# Reshaping a minibinder for a DNA repair methyltransferase

The target was methylated-DNA--protein-cysteine methyltransferase.

Target sequence: MMDQQRYLDYYQPPGDTPLGVLRIRASDAGLTEVAFVEAQDEVPQPNQHTQHCREQLAEYFEGRRHDFDLSLAPQGTPFQQNVWAQLSKIPFGKTCSYAEIAERIGQLKAMRAVGAANGRNPLAIVVPCHRVIGRNGQLTGYAGGLERKRWLLLHEQTHLPYSLDS

Starting binder: MKELTAEDEALFNEAWNRVKERLIRERGMSESDFSDDPDDWTAEMWELYFEYLDELLEERARR

Here is the predicted structure of the unmutated complex.
Amino acid sequence: MMDQQRYLDYYQPPGDTPLGVLRIRASDAGLTEVAFVEAQDEVPQPNQHTQHCREQLAEYFEGRRHDFDLSLAPQGTPFQQNVWAQLSKIPFGKTCSYAEIAERIGQLKAMRAVGAANGRNPLAIVVPCHRVIGRNGQLTGYAGGLERKRWLLLHEQTHLPYSLDS
Amino acid sequence: MKELTAEDEALFNEAWNRVKERLIRERGMSESDFSDDPDDWTAEMWELYFEYLDELLEERARR
């Protein structure tokens, strides 16, 4: 007998991308997981939180949404929650270093722990851990893989309101 | 309350030490090849760091 019902759905980004399928989990309180998965192995049981997430992910991949307005309920330590909150402040199309995040949470010596929390982010894309890069611009430390990280960063740069490249 | 516990800090330090030990053994690197600043870590260092973190967290959970 289950003690708590969990909601689940999937989202497939449009086009031919390296991202694959996103699994979305939620409780009654909000989103608990957004993760890249290889296949849709479970029967969907959506709620309002998974539905809103699918809608906003669609807008993000179309380039129309830069910020998410969703109820989040990720499980984690107070330290992890603090790191994830700072990640959410990195603007669309911008990046931060691990040192910058460590400074924002108060301790430069916590950089390895910041890296661990960033890598264990349960809410891919929605909490933008892909926007943390190394000091010299290296794409490192992404649980979803560097190909996905590169794609997401390029996607965001392509959809900035003011491109001066042409 | 938002601060790292001493137990977690030791675990993260141990994970990084295991990364260095493995790369010294397998790649012939020396201590001077490593930066304690994660902003300088290579993709391989990060990958191993996450691997050892998962192992250490799993070991702690079994206690």

All structures and effects of sequence changes described here came from computational predictions rather than measurements.

## 1. D36Q and W41D

Changing the binder with D36Q and W41D weakened predicted binding. Binder position 36 only grazed the target's R112 either way, while D41 replaced tryptophan's packing against R112 with a salt bridge. The binder's N13 also lost its hydrogen bond to that arginine. A broad ring may suit this spot better than a charge, though neither change was tested alone.

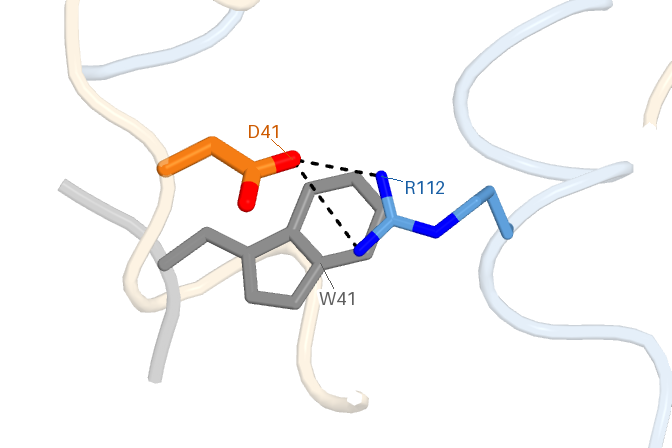
W41D beside target R112, with the old side chain in gray, the new one in orange and the target in blue. Only one of the repeated predictions is pictured each time, with dashes for its possible hydrogen bonds; the text counts only contacts that most of the models share.

## 2. P38V

P38V, in a binder loop, made predicted binding stronger. Valine kept proline's contacts with target M111 and R112 and also reached Y98, while binder D36 gained a salt bridge to R112. The branched, nonpolar side chain probably fitted this patch more fully. This variant replaced the starting design as the reference.

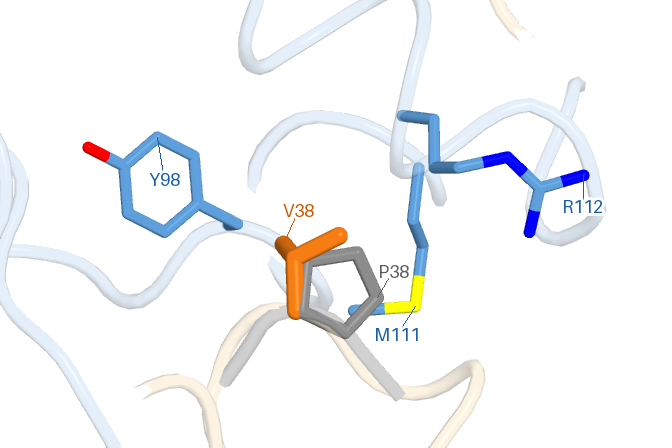
P38V with target Y98, M111 and R112.

## 3. F50M

With F50M in the binder's second helix, predicted binding was about the same. Phenylalanine had rested against target G119, G141 and Y142, whereas the flexible methionine lay against A116, G119 and R120. It looked like an even trade, and the reference stayed.

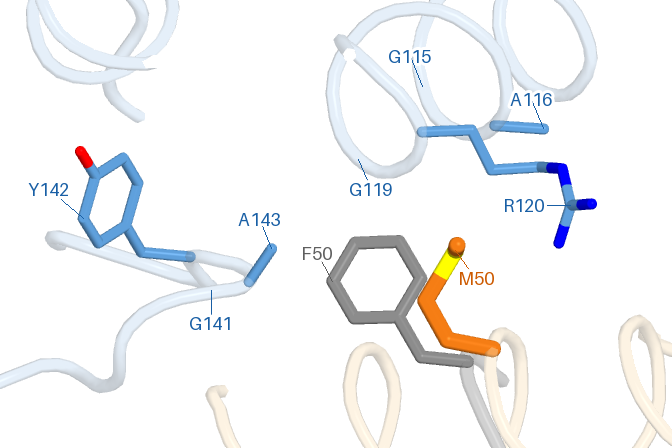
F50M among target A116, G119, R120, G141 and Y142.

## 4. F12V and F50M

Pairing F12V with F50M strengthened predicted binding, and both changes were carried forward. In the binder's first helix, position 12 shifted from target A113 and A116 to R112 and A113, while binder M50 touched target G119 and R120. Since F50M alone had made little difference, the compact valine probably supplied the gain, at least alongside methionine.

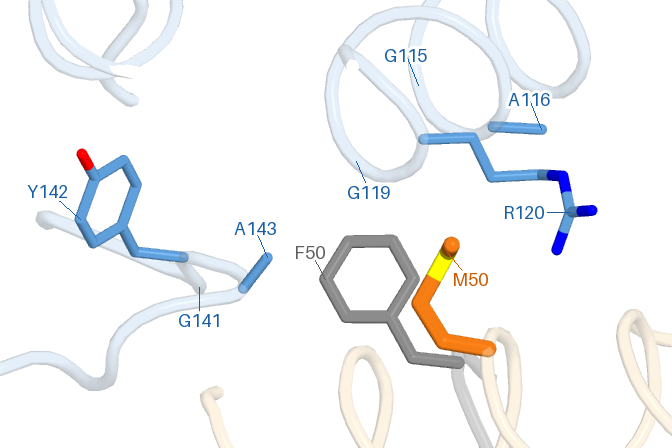
F50M in this variant, with nearby target residues including G119 and R120.

## 5. K2S and Y49F

K2S and Y49F left predicted binding essentially unchanged and were not kept. Serine stayed against target N82, adding a hydrogen bond to it and a contact with P78. Phenylalanine preserved tyrosine's packing on target R112 and A116 but lost the hydrogen bond to R112's backbone, suggesting that the hydroxyl was dispensable.

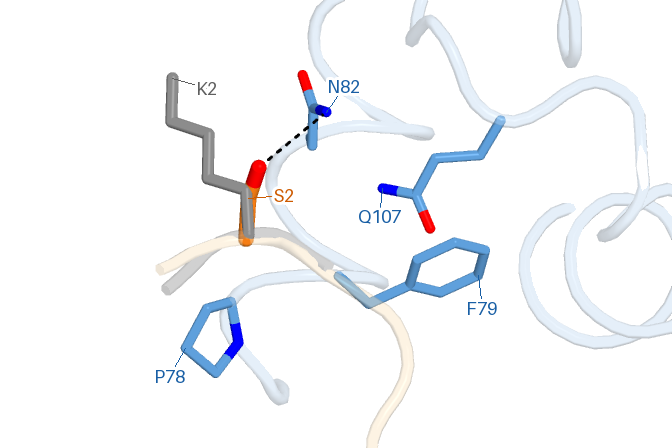
K2S near target P78, F79, N82 and Q107.

## 6. E3L and L53M

Predicted binding was weaker with E3L and L53M. Binder position 3 moved from target Q107 to F79 and N82, and its neighbors K2 and L4 lost their backbone hydrogen bonds to Q107. Because M53 still touched target A116, the rearranged start of the binder seemed the likelier cause.

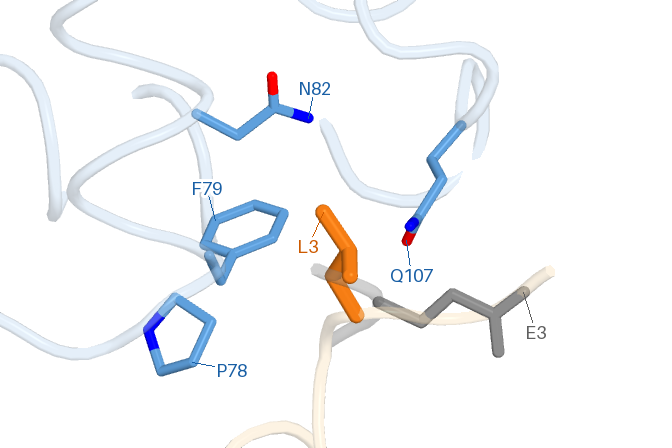
E3L alongside target F79, N82 and Q107.

## 7. V12F and W16E

The variant carrying V12F and W16E had much weaker predicted binding. Binder F12 returned to target A113 and A116, and E16 formed a salt bridge with target R112, but binder N13 lost its hydrogen bond to that arginine. Giving up the valine and removing tryptophan's broad face may both have contributed.

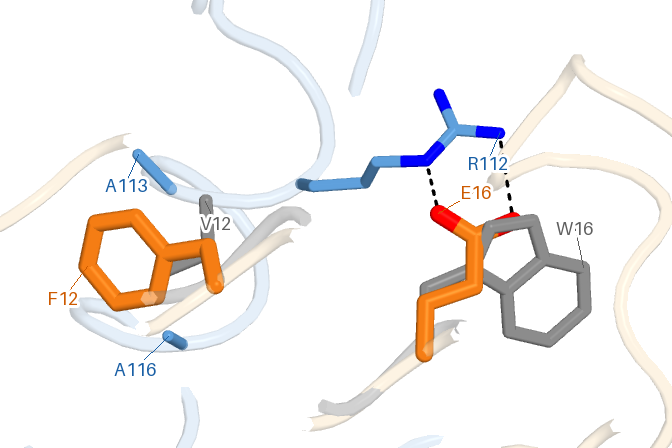
V12F and W16E with target R112, A113 and A116.

## 8. L4V and Y49I

Together, L4V and Y49I weakened predicted binding sharply. The shorter valine still touched target F79 but no longer reached A113. Isoleucine made no lasting contact where tyrosine had lain against target R112 and A116. Given the earlier tolerance of phenylalanine, binder position 49 appeared to favor an aromatic ring, although L4V may have shared the blame.

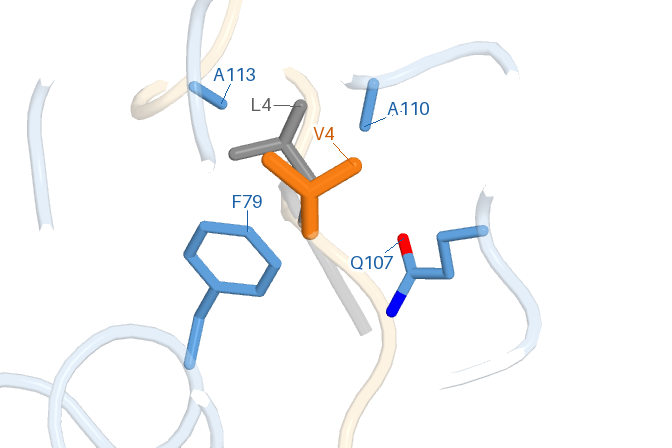
L4V among target F79, Q107, A110 and A113.

## 9. K2D and L57N

K2D with L57N gave weaker predicted binding. Aspartate retained lysine's contacts with target N82 and Q107, while the polar asparagine hardly reached target R120, where leucine had packed. Either the charge reversal or the loss of a helix-friendly leucine could have mattered; the contacts did not settle which.

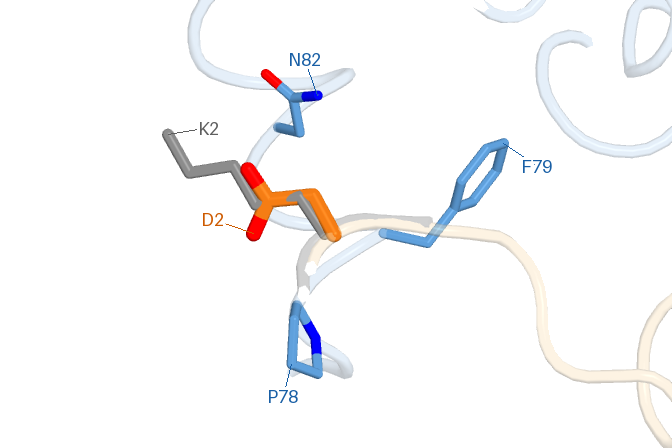
K2D near target P78, F79 and N82.

## 10. K2I and D39N

After K2I and D39N, predicted binding was far weaker. Binder D39 had hydrogen-bonded to the backbone of target Y98 and A99 and formed a salt bridge with R135. Neutral asparagine lost these bonds and touched only R135. Isoleucine merely traded target N82 for P78, so D39N was the likelier cause: a carboxylate is well suited to the exposed backbone NH groups at the start of a helix.

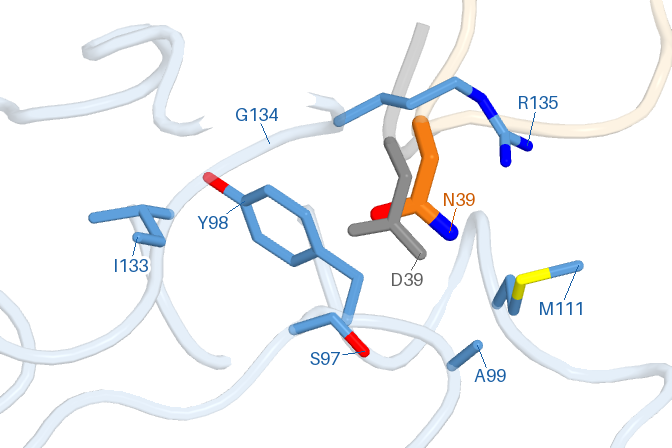
D39N with target S97, Y98, A99, G134 and R135.

## 11. D8I and L53P

Introducing D8I and L53P greatly weakened predicted binding. Binder position 8 had little target contact to lose. Proline, however, gave up leucine's packing on target A116, and binder L57 came away from target R120. Lacking a backbone NH, proline may have distorted the second helix.

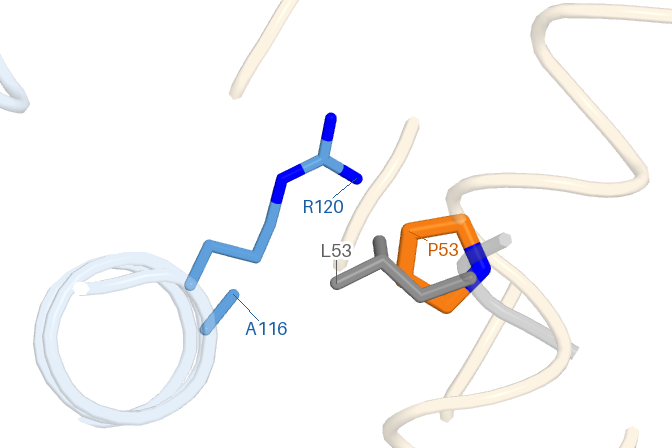
L53P beside target A116 and R120.

## 12. W41Y and W46H

Predicted binding fell steeply with W41Y and W46H. In the reference, binder W41 leaned on target R112, and W46 covered target Y98, G115, T140 and G141. The variant could not be placed reliably, so its contacts were unknown. The smaller, more polar rings may have buried these surfaces less well.

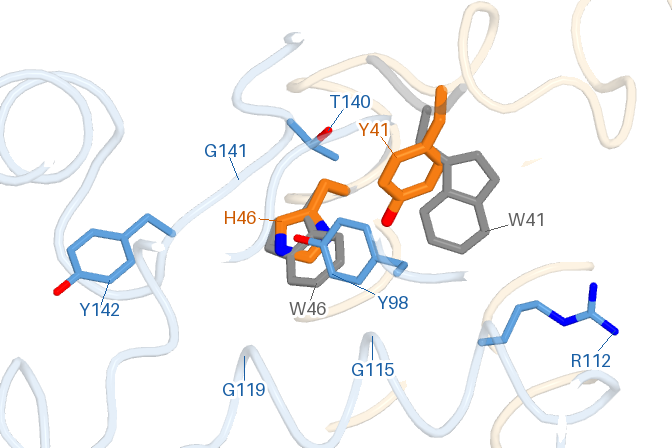
W46H and W41Y, overlaid on the earlier design's pose, near target Y98, R112, G115, T140 and G141.

## 13. W16V

On its own, W16V made predicted binding weaker. Valine still touched target R112, but binder K20 now sat close to that arginine, bringing two positive charges together. The larger tryptophan probably covered R112 better and may have kept those charges apart.

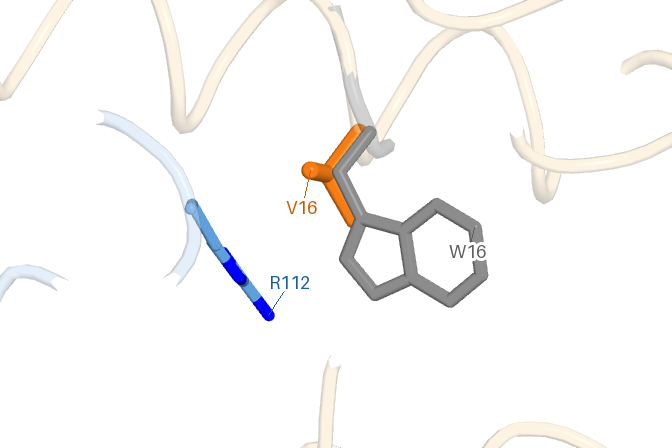
W16V next to target R112.

## 14. N13Q and D37L

Combining N13Q and D37L produced much weaker predicted binding. Glutamine preserved the hydrogen bond to target R112. Leucine stayed against target M111 but could not replace aspartate's salt bridge to R135, making the missing charge the more plausible explanation.

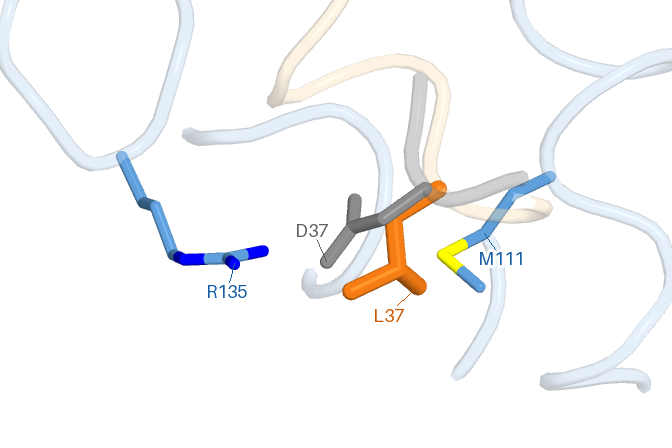
D37L with target M111 and R135.

## 15. E3R and L53Q

E3R and L53Q left predicted binding far weaker. Arginine only brushed target Q107, where glutamate had packed, and glutamine scarcely met target A116. Binder V12 and L57 also lost their packing on target R112 and R120, respectively. Both changed sites loosened, so neither could be singled out.

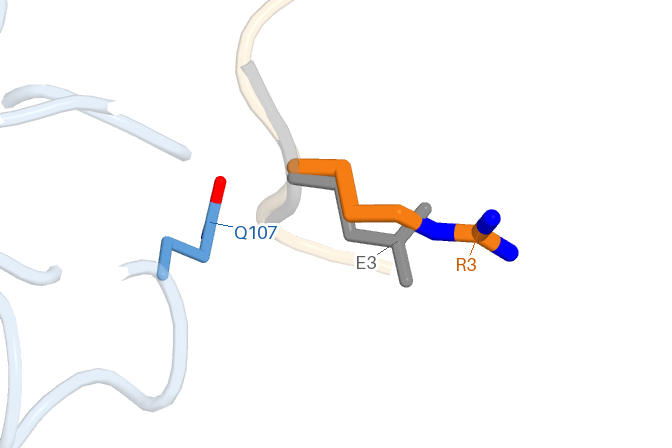
E3R beside target Q107.

## 16. K2A and Y49F

With K2A and Y49F, predicted binding held roughly steady, and the reference was retained. Alanine touched target P78 and N82 and kept the backbone hydrogen bond to Q107, which does not require a lysine side chain. Phenylalanine again maintained the ring's contacts with target R112 and A116.

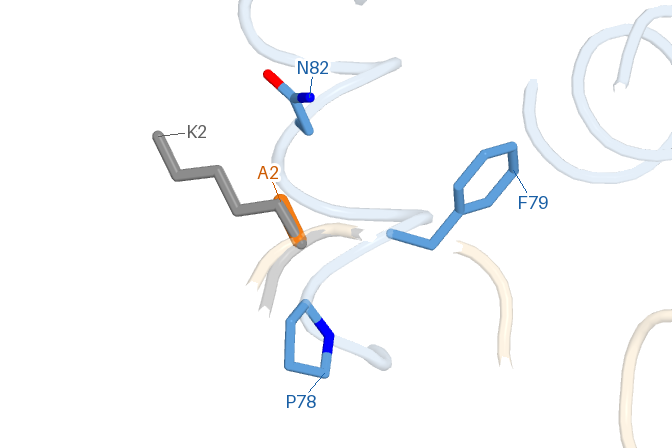
K2A near target P78, F79 and N82.

## 17. W46F and L53R

W46F and L53R yielded stronger predicted binding, and both were kept. Phenylalanine covered the same target residues as tryptophan: Y98, G115, T140 and G141. Arginine still packed against target A116, presumably through its long hydrocarbon stem, despite the like charge of nearby R120. Binder L4 gained contact with target A110, and binder M50 with A116, though other contacts were lost. The smaller ring may have let the binder settle differently, but the contacts did not clearly explain the gain, and neither change was isolated.

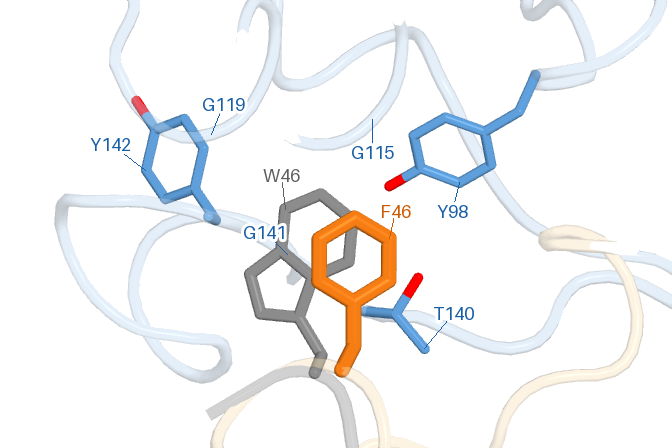
W46F among target Y98, G115, T140 and G141.

## What this target wants from a binder

The best design combined F12V, P38V, W46F, F50M and L53R. Its interface was confidently modelled, and its predicted binding was far stronger than the starting binder's.

Final binder: MKELTAEDEALVNEAWNRVKERLIRERGMSESDFSDDVDDWTAEMFELYMEYRDELLEERARR

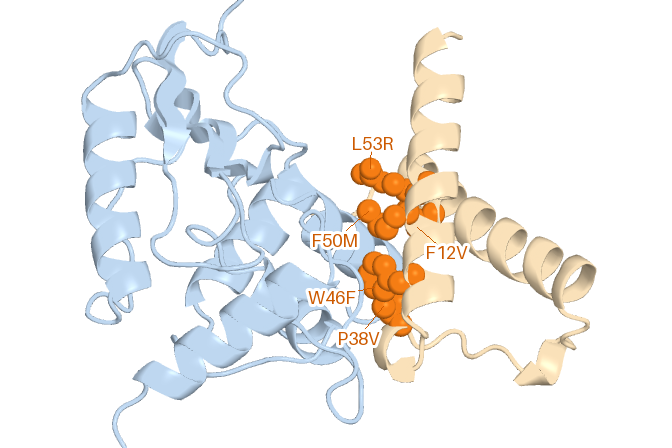
The final complex, with the target in pale blue, the binder in pale orange and side chains that differ from the start as orange spheres.

The predictions favor surrounding target R112 with aromatic side chains at binder positions 16, 41 and 49, supported by a hydrogen bond from N13. They also favor an acidic binder loop, with D37 and D40 facing target R135 and D39 meeting the backbone of target Y98 and A99.

Elsewhere, they favor well-fitted packing over sheer size: valines at binder positions 12 and 38, leucine at 4, and phenylalanine at 46 paired with an arginine at 53 that reaches target A116. Binder position 50 accepted methionine, and position 2 accepted serine or alanine.

The changes to avoid, judged mostly from paired predictions, are trading the rings around target R112 for acids or small branched side chains, neutralizing binder D37 or D39, disturbing the backbone hydrogen bonds to target Q107, and putting proline in the binder's second helix.